A minibinder against a DUF148 domain-containing protein

The surface this binder covers is mostly helical, a patch of methionine, leucine and phenylalanine side chains bordered by charged residues and loops. It belongs to a DUF148 domain-containing protein from Strongyloididae.

Target sequence: MFLIYLISFLYLTYGKPLPFSLTPSMSDDLLQSIINYFPKDATSFVESLTPDEMKIVTQIAGEKPLTDMQEDWSEFLLIVRDQSEQLYRKIIREVRKEDEKFNKLSYKGRQFIKKFQEKQKTVFQPHGISIMPMAARMSALELFLDYLDLSELEKENVDAIVDVFRKHLPVPL

Starting binder, 67 residues: MEYIAIENATPEERALYERIKKAHPEFSAEIRLLDGGKNFVVYAVDEKGIEYAYVEKHGQLYVLVFD

The predicted pose of the binder on its target:
Amino acid sequence: MFLIYLISFLYLTYGKPLPFSLTPSMSDDLLQSIINYFPKDATSFVESLTPDEMKIVTQIAGEKPLTDMQEDWSEFLLIVRDQSEQLYRKIIREVRKEDEKFNKLSYKGRQFIKKFQEKQKTVFQPHGISIMPMAARMSALELFLDYLDLSELEKENVDAIVDVFRKHLPVPL
Amino acid sequence: MEYIAIENATPEERALYERIKKAHPEFSAEIRLLDGGKNFVVYAVDEKGIEYAYVEKHGQLYVLVFD
């Protein structure tokens, strides 16, 4: 999950330009939260990069198809390691943090995160493709309904990874 | 995404549909299946064209507004 957001962010920000169509004309709070979601760990990581490290990642993002990087992290990491051992170690540290959070998930929690990850890639933040508003709305609903089926502990562990869904529950507190 | 005609709806689907139509007779409403039928929603549009998705889960009614 971390690497998917990092690569997508860097490609959109520093890689090849995309046609502008990030958000359909809708004011759905849930859908907007999902479309605009970017984890704090990914933001902090990007802010920690030196100019040379940033140049390496933007070079790779410009030379490598985004779909290949999203599907084969091993290839991306080998290219990074070849150019900077220090940057590689920074990335691995963040991947290990994400793995620790993922390992706390139940089976249902892991399936939810995997589904969210696929939807981010294919529906909410597709590279080079405009967001289809109705498909995005229905995908957001599907994820929300799956989130409602999680136990409270499962929700807490999912929230540690993706924290956009809880604020759309009915508020008892 | 599949539309379900009222005559083909399950009792649960029909109950939510009728609840929404009773509360908002002016809404255009339909039942839609999600996730290959794993879930369903009542999708409604009001007189101004504002869209709503109603879902009931574990005894709680939720509405998502798409404006």
């Amino acid at each position: 999950m971390f690497l998917i957001y990092l690569i997508s962010f860097l490609y959109l920000t520093y890689g090849k330009p995309l046609p502008f169509s990030l958000t359909p004309s809708m004011s759905d709070d849930l859908l907007q939260s999902i479309i605009n979601y970017f984890p704090k760990d990914a933001t902090s990581f990007v802010e920690s990069l030196t100019p040379d490290e940033m140049k390496i990642v933007t070079q790779i993002a410009g030379e490598k198809p985004l779909t290949d990087m999203q599907e084969d992290w091993s290839e991306f990491l080998l290219i990074v390691r070849d150019q900077s051992e220090q940057l590689y170690r920074k990335i691995i540290r963040e991947v290990r943090k994400e793995d620790e959070k993922f390992n706390k998930l139940s089976y249902k929690g892991r399936q939810f995160i995997k589904k969210f990850q696929e939807k981010q890639k294919t529906v909410f933040q597709p590279h080079g493709i405009s967001i289809m508003p109705m498909a995005a709305r229905m995908s957001a609903l599907e994820l929300f309904l799956d989130y409602l089926d999680l136990s409270e502990l499962e929700k807490e562990n999912v929230d540690a990874i993706v924290d956009v869904f809880r604020k759309h529950l009915p508020v008892p507190l | 995404m599949e539309y379900i005609a009222i005559e083909n709806a399950t009792p649960e689907e029909r109950a939510l549909y009728e609840r929404i139509k009773k509360a908002h007779p002016e809404f255009s409403a339909e039942i839609r299946l999600l996730d290959g039928g794993k879930n369903f929603v009542v999708y409604a549009v009001d007189e101004k064209g504002i869209e709503y998705a109603y879902v009931e889960k574990h005894g709680q009614l939720y509405v998502l507004v798409f404006d």

All structures here are predicted, and each outcome comes from scoring the modelled interface, with nothing measured.

The binder lays four strands across target Met134, Met138, Leu141, Phe144, Leu145 and Leu148. Around this patch it forms salt bridges to target Lys115, Arg137, Asp146 and Asp149. Each step mutates the template, the best binder so far, which is initially the starting design. Mutated residues always belong to the binder.

Step 1 changes Ala53 to Leu in the third strand, where alanine only grazes target Leu141. Computed binding is about the same, and the template stays. The leucine reaches target Met138 and binder His58 settles against target Asp149, but the added packing brings no evident benefit.

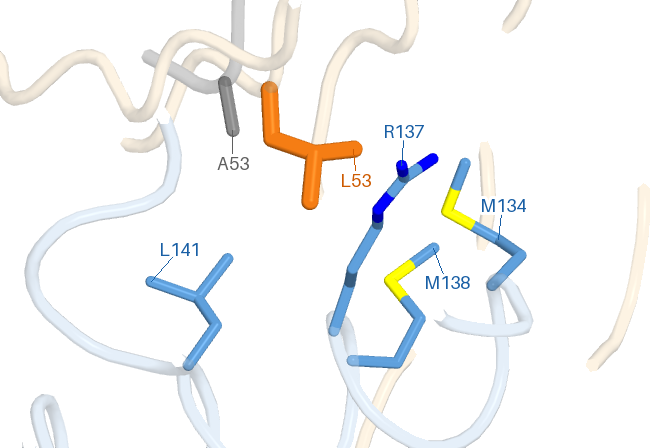
Ala53 to Leu, with the old side chain in gray, the new one in orange, and target Met134, Arg137, Met138 and Leu141 in blue. Here and below, any dashes link polar atoms that lie close in one sampled model; the text counts only contacts that most of the models share.

Step 2 combines Asp35 to Glu with Phe66 to Gln. Asp35, in a loop, forms a salt bridge with target Lys115 and a backbone hydrogen bond to target Glu142; Phe66, in the fourth strand, rests on target Asp28 and Arg137. The variant is inferior by the score and is set aside. Its position on the target is too uncertain to read contacts from, and neither mutation can be singled out.

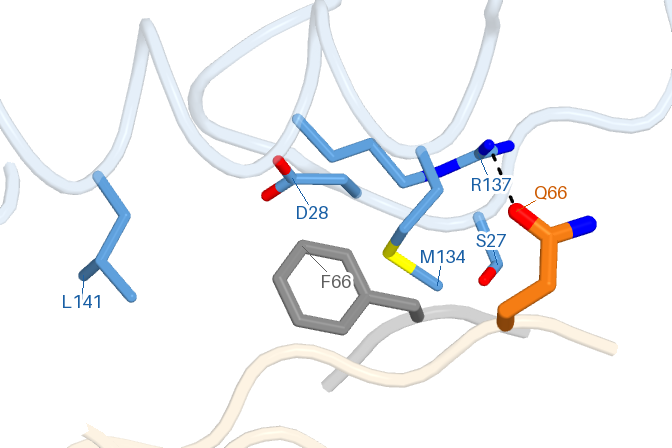
Phe66 to Gln, with target Asp28, Arg137 and Leu141.

In step 3, Tyr43 to Glu replaces a second-strand ring lying against target Met134 and Met138. The score is essentially unchanged, so tyrosine remains. Glutamate makes only glancing contact with Met138, suggesting that this template depends little on the ring's packing.

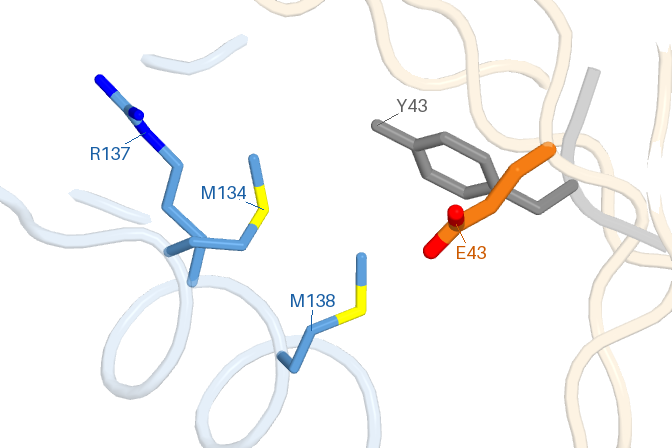
Tyr43 to Glu beside target Met134, Arg137 and Met138.

Step 4 mutates Asp35 to Arg, reversing the charge that pairs with target Lys115. Computed binding goes down, and the template is retained. Arginine finds no stable partner, and the links from binder Lys38 to target Asp146 and binder His58 to target Asp149 disappear. A positive side chain probably sits poorly near the target lysine, unsettling this edge.

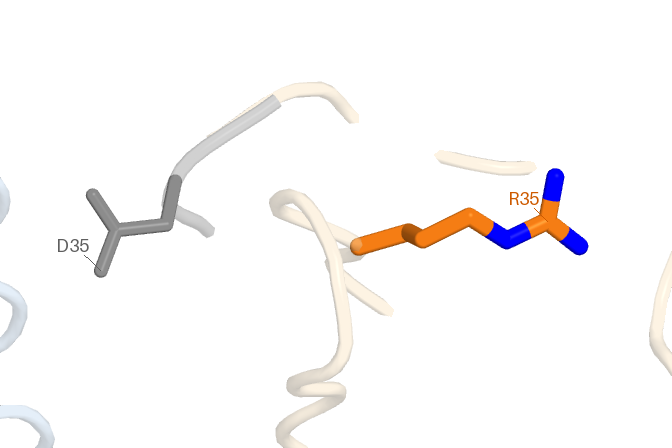
Asp35 to Arg, with the old binder overlaid on the new pose and no target residue near enough to draw.

Step 5 takes Arg32 to Ile in the first strand, where arginine just brushes target Met134. The variant is superior by the score and becomes the template. Isoleucine packs against target Met138, and binder Tyr43 gains a hydrogen bond to target Arg137. A compact hydrophobic side chain plausibly suits the methionine surface better than a long, charged one.

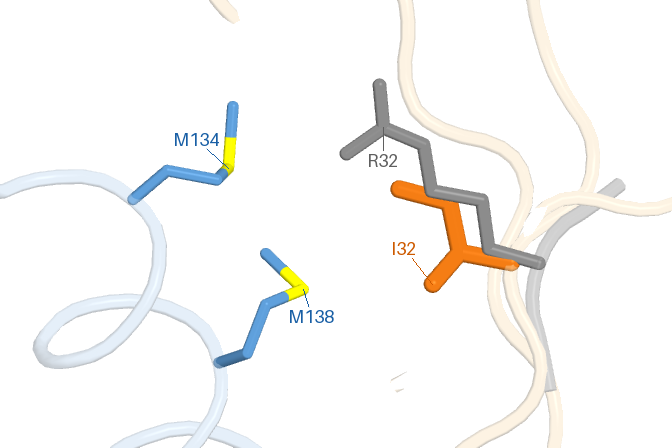
Arg32 to Ile near target Met134 and Met138.

Step 6 pairs Leu34 to Lys with Lys38 to Glu. First-strand Leu34 lies against target Met138 and Glu142, while second-strand Lys38 forms a salt bridge with target Asp146. Computed binding goes down, and neither mutation is kept. Both new residues lack steady contacts, and binder Ile32 and Asp35 lose their links to target Met138 and Lys115, respectively. Lost hydrophobic packing and an acid placed near Asp146 could each contribute.

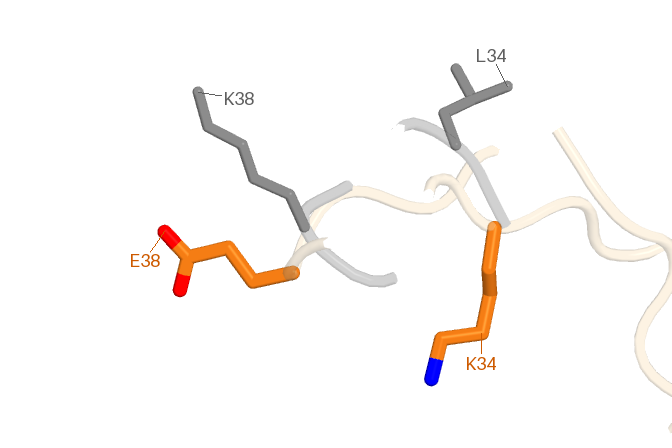
Leu34 to Lys and Lys38 to Glu, with the old binder overlaid on the new pose and no target residue within drawing range.

Step 7 tries Leu34 to Gln, again over target Met138 and Glu142, together with Tyr3 to Thr, at a loop position that grazes target Met134. The pair is inferior by the score and is dropped. Threonine makes no steady contact. Glutamine still touches Glu142 and hydrogen bonds to the Met138 backbone, but binder Asp35 and Tyr43 lose their hydrogen bonds to the target. Position 34 seems to prefer a hydrophobic residue, although neither substitution there is tested alone.

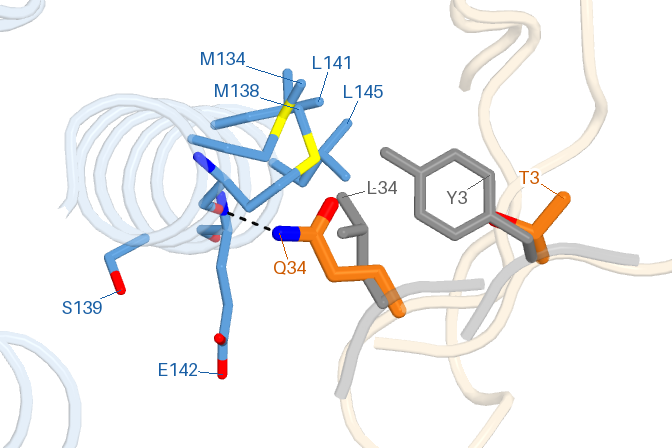
Leu34 to Gln and Tyr3 to Thr, with target Met134, Met138, Leu141 and Glu142.

Step 8 introduces Met1 to Pro and Phe66 to Tyr. The terminal methionine touches target Met134 and Met138, and the phenylalanine touches target Asp28, Arg137 and Leu141. Computed binding goes up, and both mutations join the template. Proline keeps the Met134 contact, tyrosine rests on Arg137, and binder Lys57 adds packing against target Asp149. A hydroxyl-bearing ring may suit this polar border, but the contacts do not clearly explain the gain.

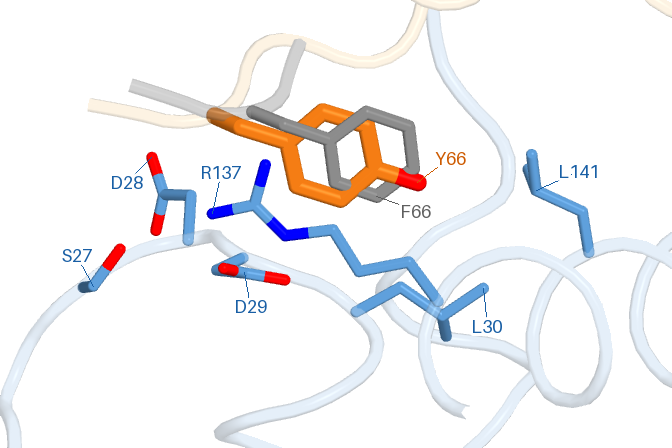
Phe66 to Tyr among target Asp28, Asp29, Arg137 and Leu141.

In step 9, Val63 to Phe enlarges a fourth-strand residue touching target Leu173. Computed binding holds roughly level, and valine stays. Phenylalanine meets the same leucine and, despite some contact shifts elsewhere, its bulk appears to add little.

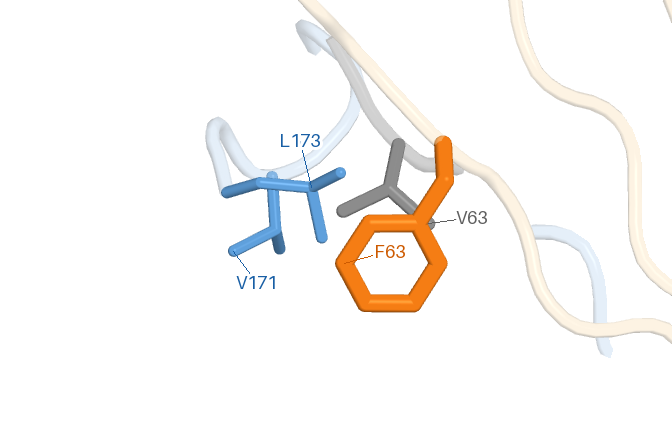
Val63 to Phe beside target Val171 and Leu173.

Step 10 changes Lys38 to His and Tyr66 to Arg, the partners of target Asp146 and Arg137, respectively. The result is inferior by the score, leaving the template as it is. Histidine loses the salt bridge. Arginine lies against target Asp28 and Arg137, and binder Tyr43 loses its hydrogen bond. Repulsion between the two arginines is a possible cause, as is the missing bridge.

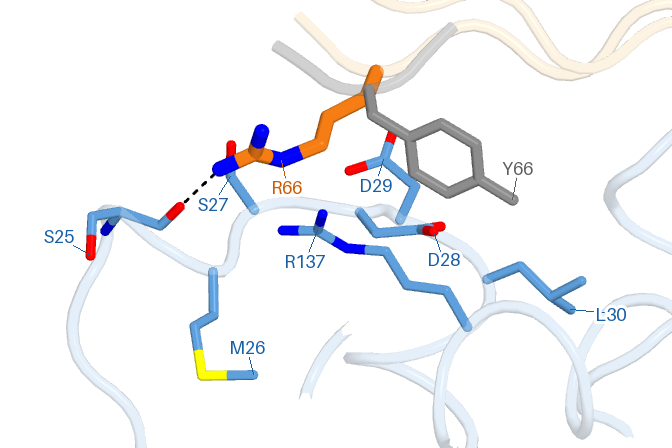
Tyr66 to Arg, with target Ser27, Asp28, Asp29 and Arg137.

Step 11 combines Asp35 to His, at the salt bridge to target Lys115, with Val65 to Leu, at a fourth-strand position that skims target Asp29. Computed binding goes down sharply, and both are discarded. Leucine remains as marginal as valine. Histidine preserves the contacts with target Glu142, but the Lys115 bridge is gone, as is that between binder Lys38 and target Asp146. This points toward the loss of aspartate, in agreement with step 4.

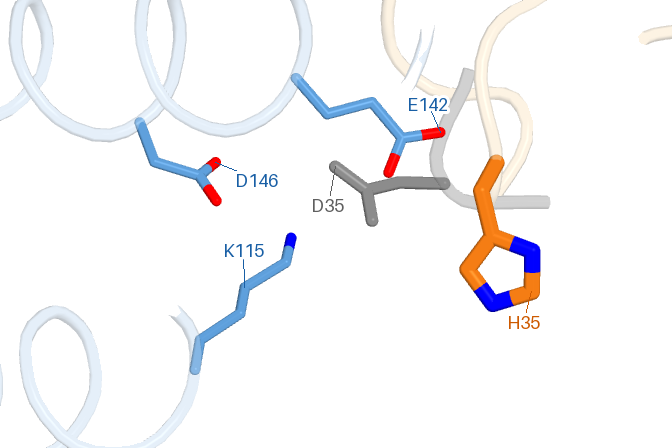
Asp35 to His, with target Lys115, Glu142 and Asp146.

Step 12 mutates Gln60 to Val in the fourth strand, where glutamine leans on target Pro172. The score is about equal, and the template stands. Valine has no lasting target contact, so this peripheral interaction appears dispensable.

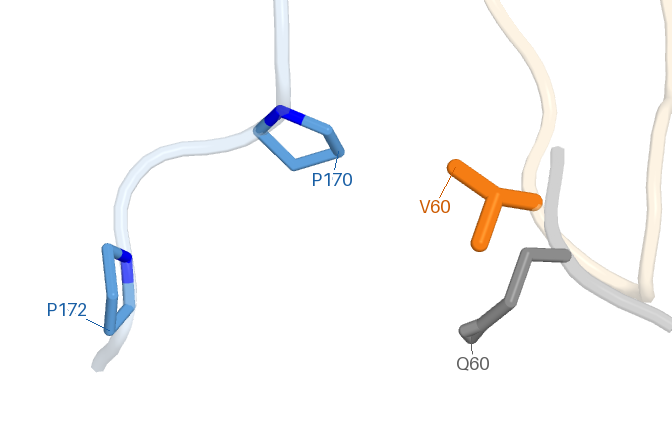
Gln60 to Val near target Pro170 and Pro172.

Step 13 brings together Tyr43 to Leu and His58 to Asp. The tyrosine covers target Met134 and Met138 and hydrogen bonds to target Arg137; the loop histidine hydrogen bonds to target Asp149. Inferior by the score, the variant is not kept. Leucine retains only Met134, while the new aspartate sits close to the similarly charged Asp149. Repulsion is a reasonable suspect, since step 3 tolerates losing the tyrosine, although that earlier template lacks its hydrogen bond.

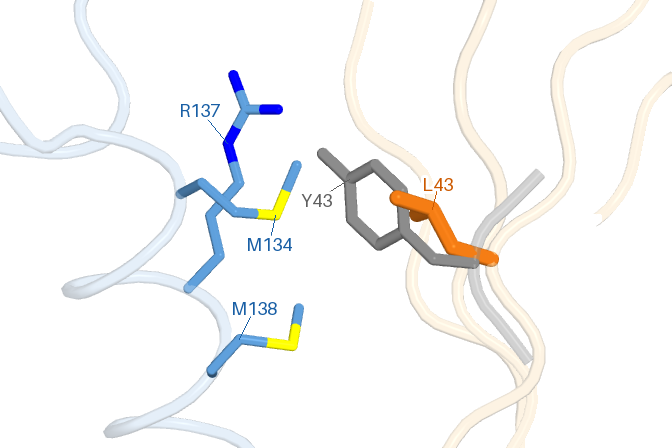
Tyr43 to Leu, with target Met134, Arg137 and Met138.

Step 14 changes Val55 to Tyr and Leu61 to Val. Third-strand Val55 touches target Leu145, and fourth-strand Leu61 meets target Leu173 through packing and a backbone hydrogen bond. Computed binding goes up, making this the template. Tyrosine spreads across target Phe144, Leu145 and Leu148, whereas Val61 has no steady contact and binder His58 loses its hydrogen bond. Broader coverage of the hydrophobic helix face may outweigh those losses, though the mutations are not tested separately.

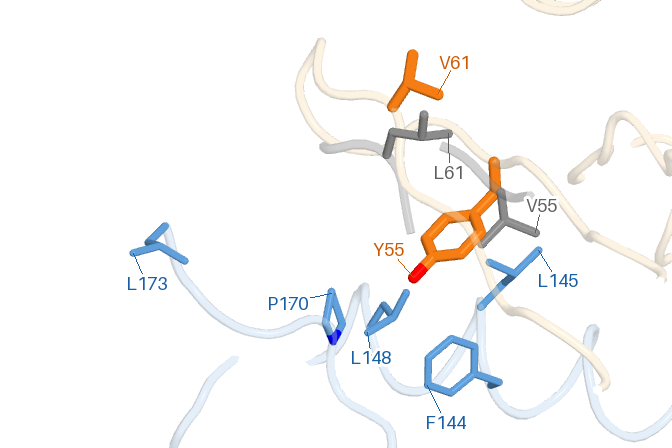
Val55 to Tyr and Leu61 to Val, with target Phe144, Leu145, Leu148 and Leu173.

In step 15, Asp35 to Arg accompanies Tyr66 to Gln, replacing the partner of target Lys115 and the ring now lying on target Asp28 and Arg137. The variant is far inferior by the score and is rejected. No reliable pose emerges to explain why. Arg35 is already unfavorable alone, and removing the ring may compound the loss.

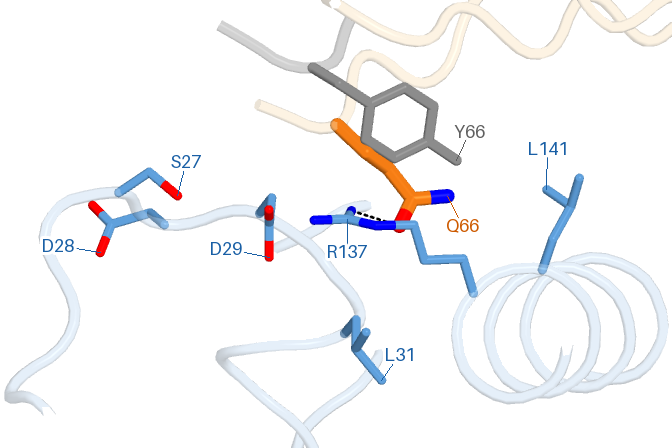
Tyr66 to Gln, with target Asp28, Asp29, Arg137 and Leu141.

Step 16 pairs Glu51 to Trp with Leu64 to Lys. Third-strand Glu51 forms a salt bridge with target Arg137, and fourth-strand Leu64 contacts target Phe144. Computed binding goes down steeply, so the template is unchanged. Tryptophan finds no stable contact, while lysine bridges to target Asp28 and Asp29 and touches target Leu30. Binder Tyr43 also stops packing against Arg137. The new charge pairs apparently cannot make up for the disruption around that arginine.

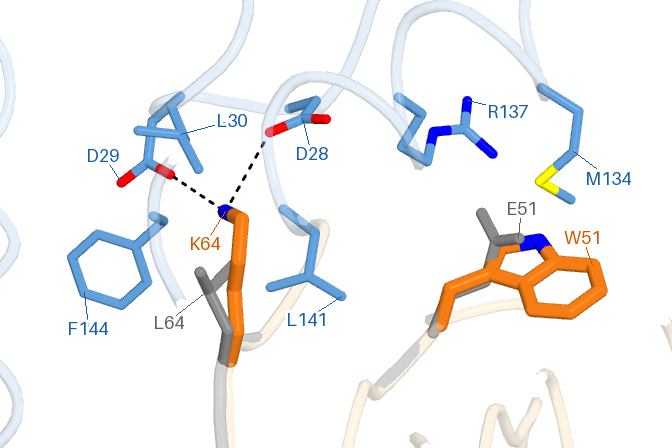
Leu64 to Lys and Glu51 to Trp among target Asp28, Asp29, Arg137 and Phe144.

Step 17 mutates Lys57 to Met and Tyr62 to Ile. The third-strand lysine lies along target Leu145 and Leu148 and pairs with target Asp149; the fourth-strand tyrosine rests on target Pro170. By the score this variant is greatly inferior, and it is dropped. Methionine touches Leu148 and Asp149 but cannot form a salt bridge, isoleucine loses hold of the target, and binder Tyr55 leaves target Phe144. Either the missing charge or the missing ring could loosen this end of the interface.

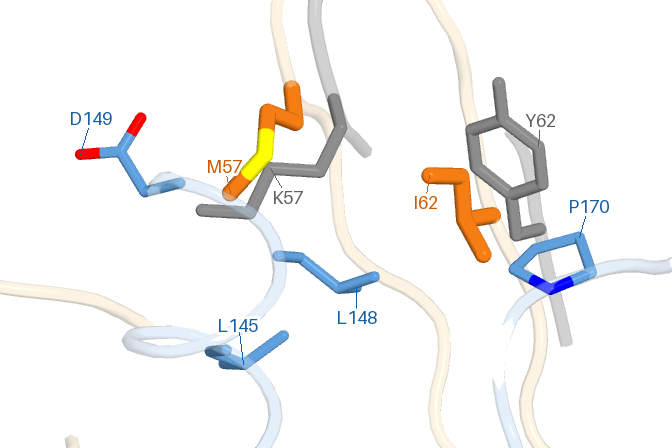
Lys57 to Met and Tyr62 to Ile, with target Leu145, Leu148, Asp149 and Pro170.

Step 18 makes a single mutation, Tyr66 to Leu, at the ring against target Asp28 and Arg137. Computed binding goes down, and tyrosine is retained. Leucine merely brushes target Asp29. Binder Asp67 gains a backbone hydrogen bond to Arg137 but approaches the like charge of Asp29, and binder Tyr43 loses contact with target Arg137 and Met138. A flat ring at position 66 probably helps hold the arginine where neighboring binder residues can reach it.

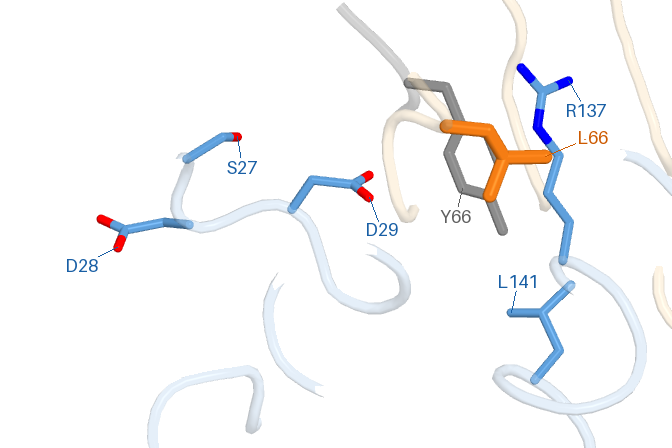
Tyr66 to Leu near target Asp28, Asp29 and Arg137.

Step 19 combines Asn39 to Gly, at a second-strand contact with target Leu145, and Leu64 to Lys, at the contact with target Phe144. Computed binding is little changed, and the template stays. Glycine has no steady partner, lysine pairs with target Asp29, and binder Lys38 loses its bridge to target Asp146. The new pair may offset the losses. Tolerance of Lys64 here suggests, without proving, that Glu51 to Trp drives the decline in step 16.

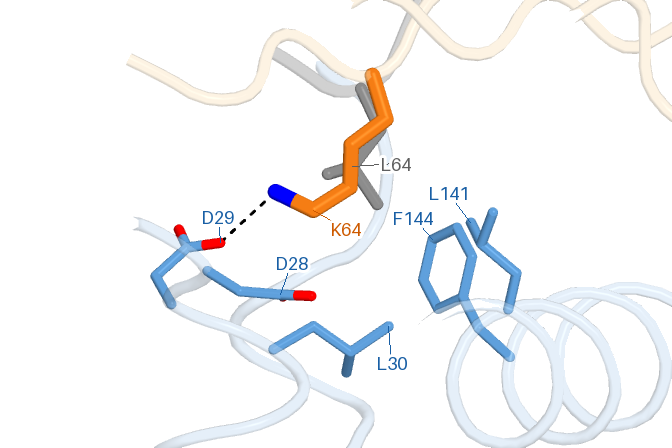
Leu64 to Lys, with target Asp28, Asp29, Leu30 and Phe144.

The best design in the series is the template from step 14, which is far superior to the start by the score and has a confidently predicted interface. It carries Met1 to Pro, Arg32 to Ile, Val55 to Tyr, Leu61 to Val and Phe66 to Tyr.

Final sequence: PEYIAIENATPEERALYERIKKAHPEFSAEIILLDGGKNFVVYAVDEKGIEYAYYEKHGQVYVLVYD

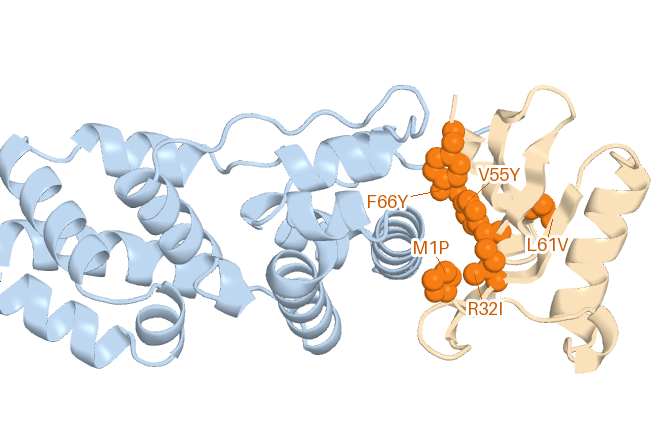
The whole final complex, with the target in pale blue, the binder in pale orange, and side chains that differ from the start as orange spheres.

Against this target, the predictions favor a sheet with a hydrophobic center: binder Ile32 and Leu34 over target Met138 and Leu141, and a broad ring such as binder Tyr55 over target Phe144, Leu145 and Leu148. They also favor an aromatic residue at binder position 66 against target Arg137, and possibly another at 62 against target Pro170. Around the rim they favor complementary charges, with binder Asp35 facing target Lys115, binder Glu51 facing target Arg137, binder Lys57 facing target Asp149 and, less strictly, binder Lys38 facing target Asp146. Single mutations support the preferences at 32, 35 and 66, while the rest are inferred from paired changes.

The modelled results argue against a positive charge at binder position 35, loss of the ring at 66 and, more tentatively, polar residues at 34, an acid at 58 or removal of the charges at 51 and 57. Extra bulk at 53 or 63 and valine at 60 make little difference to computed binding.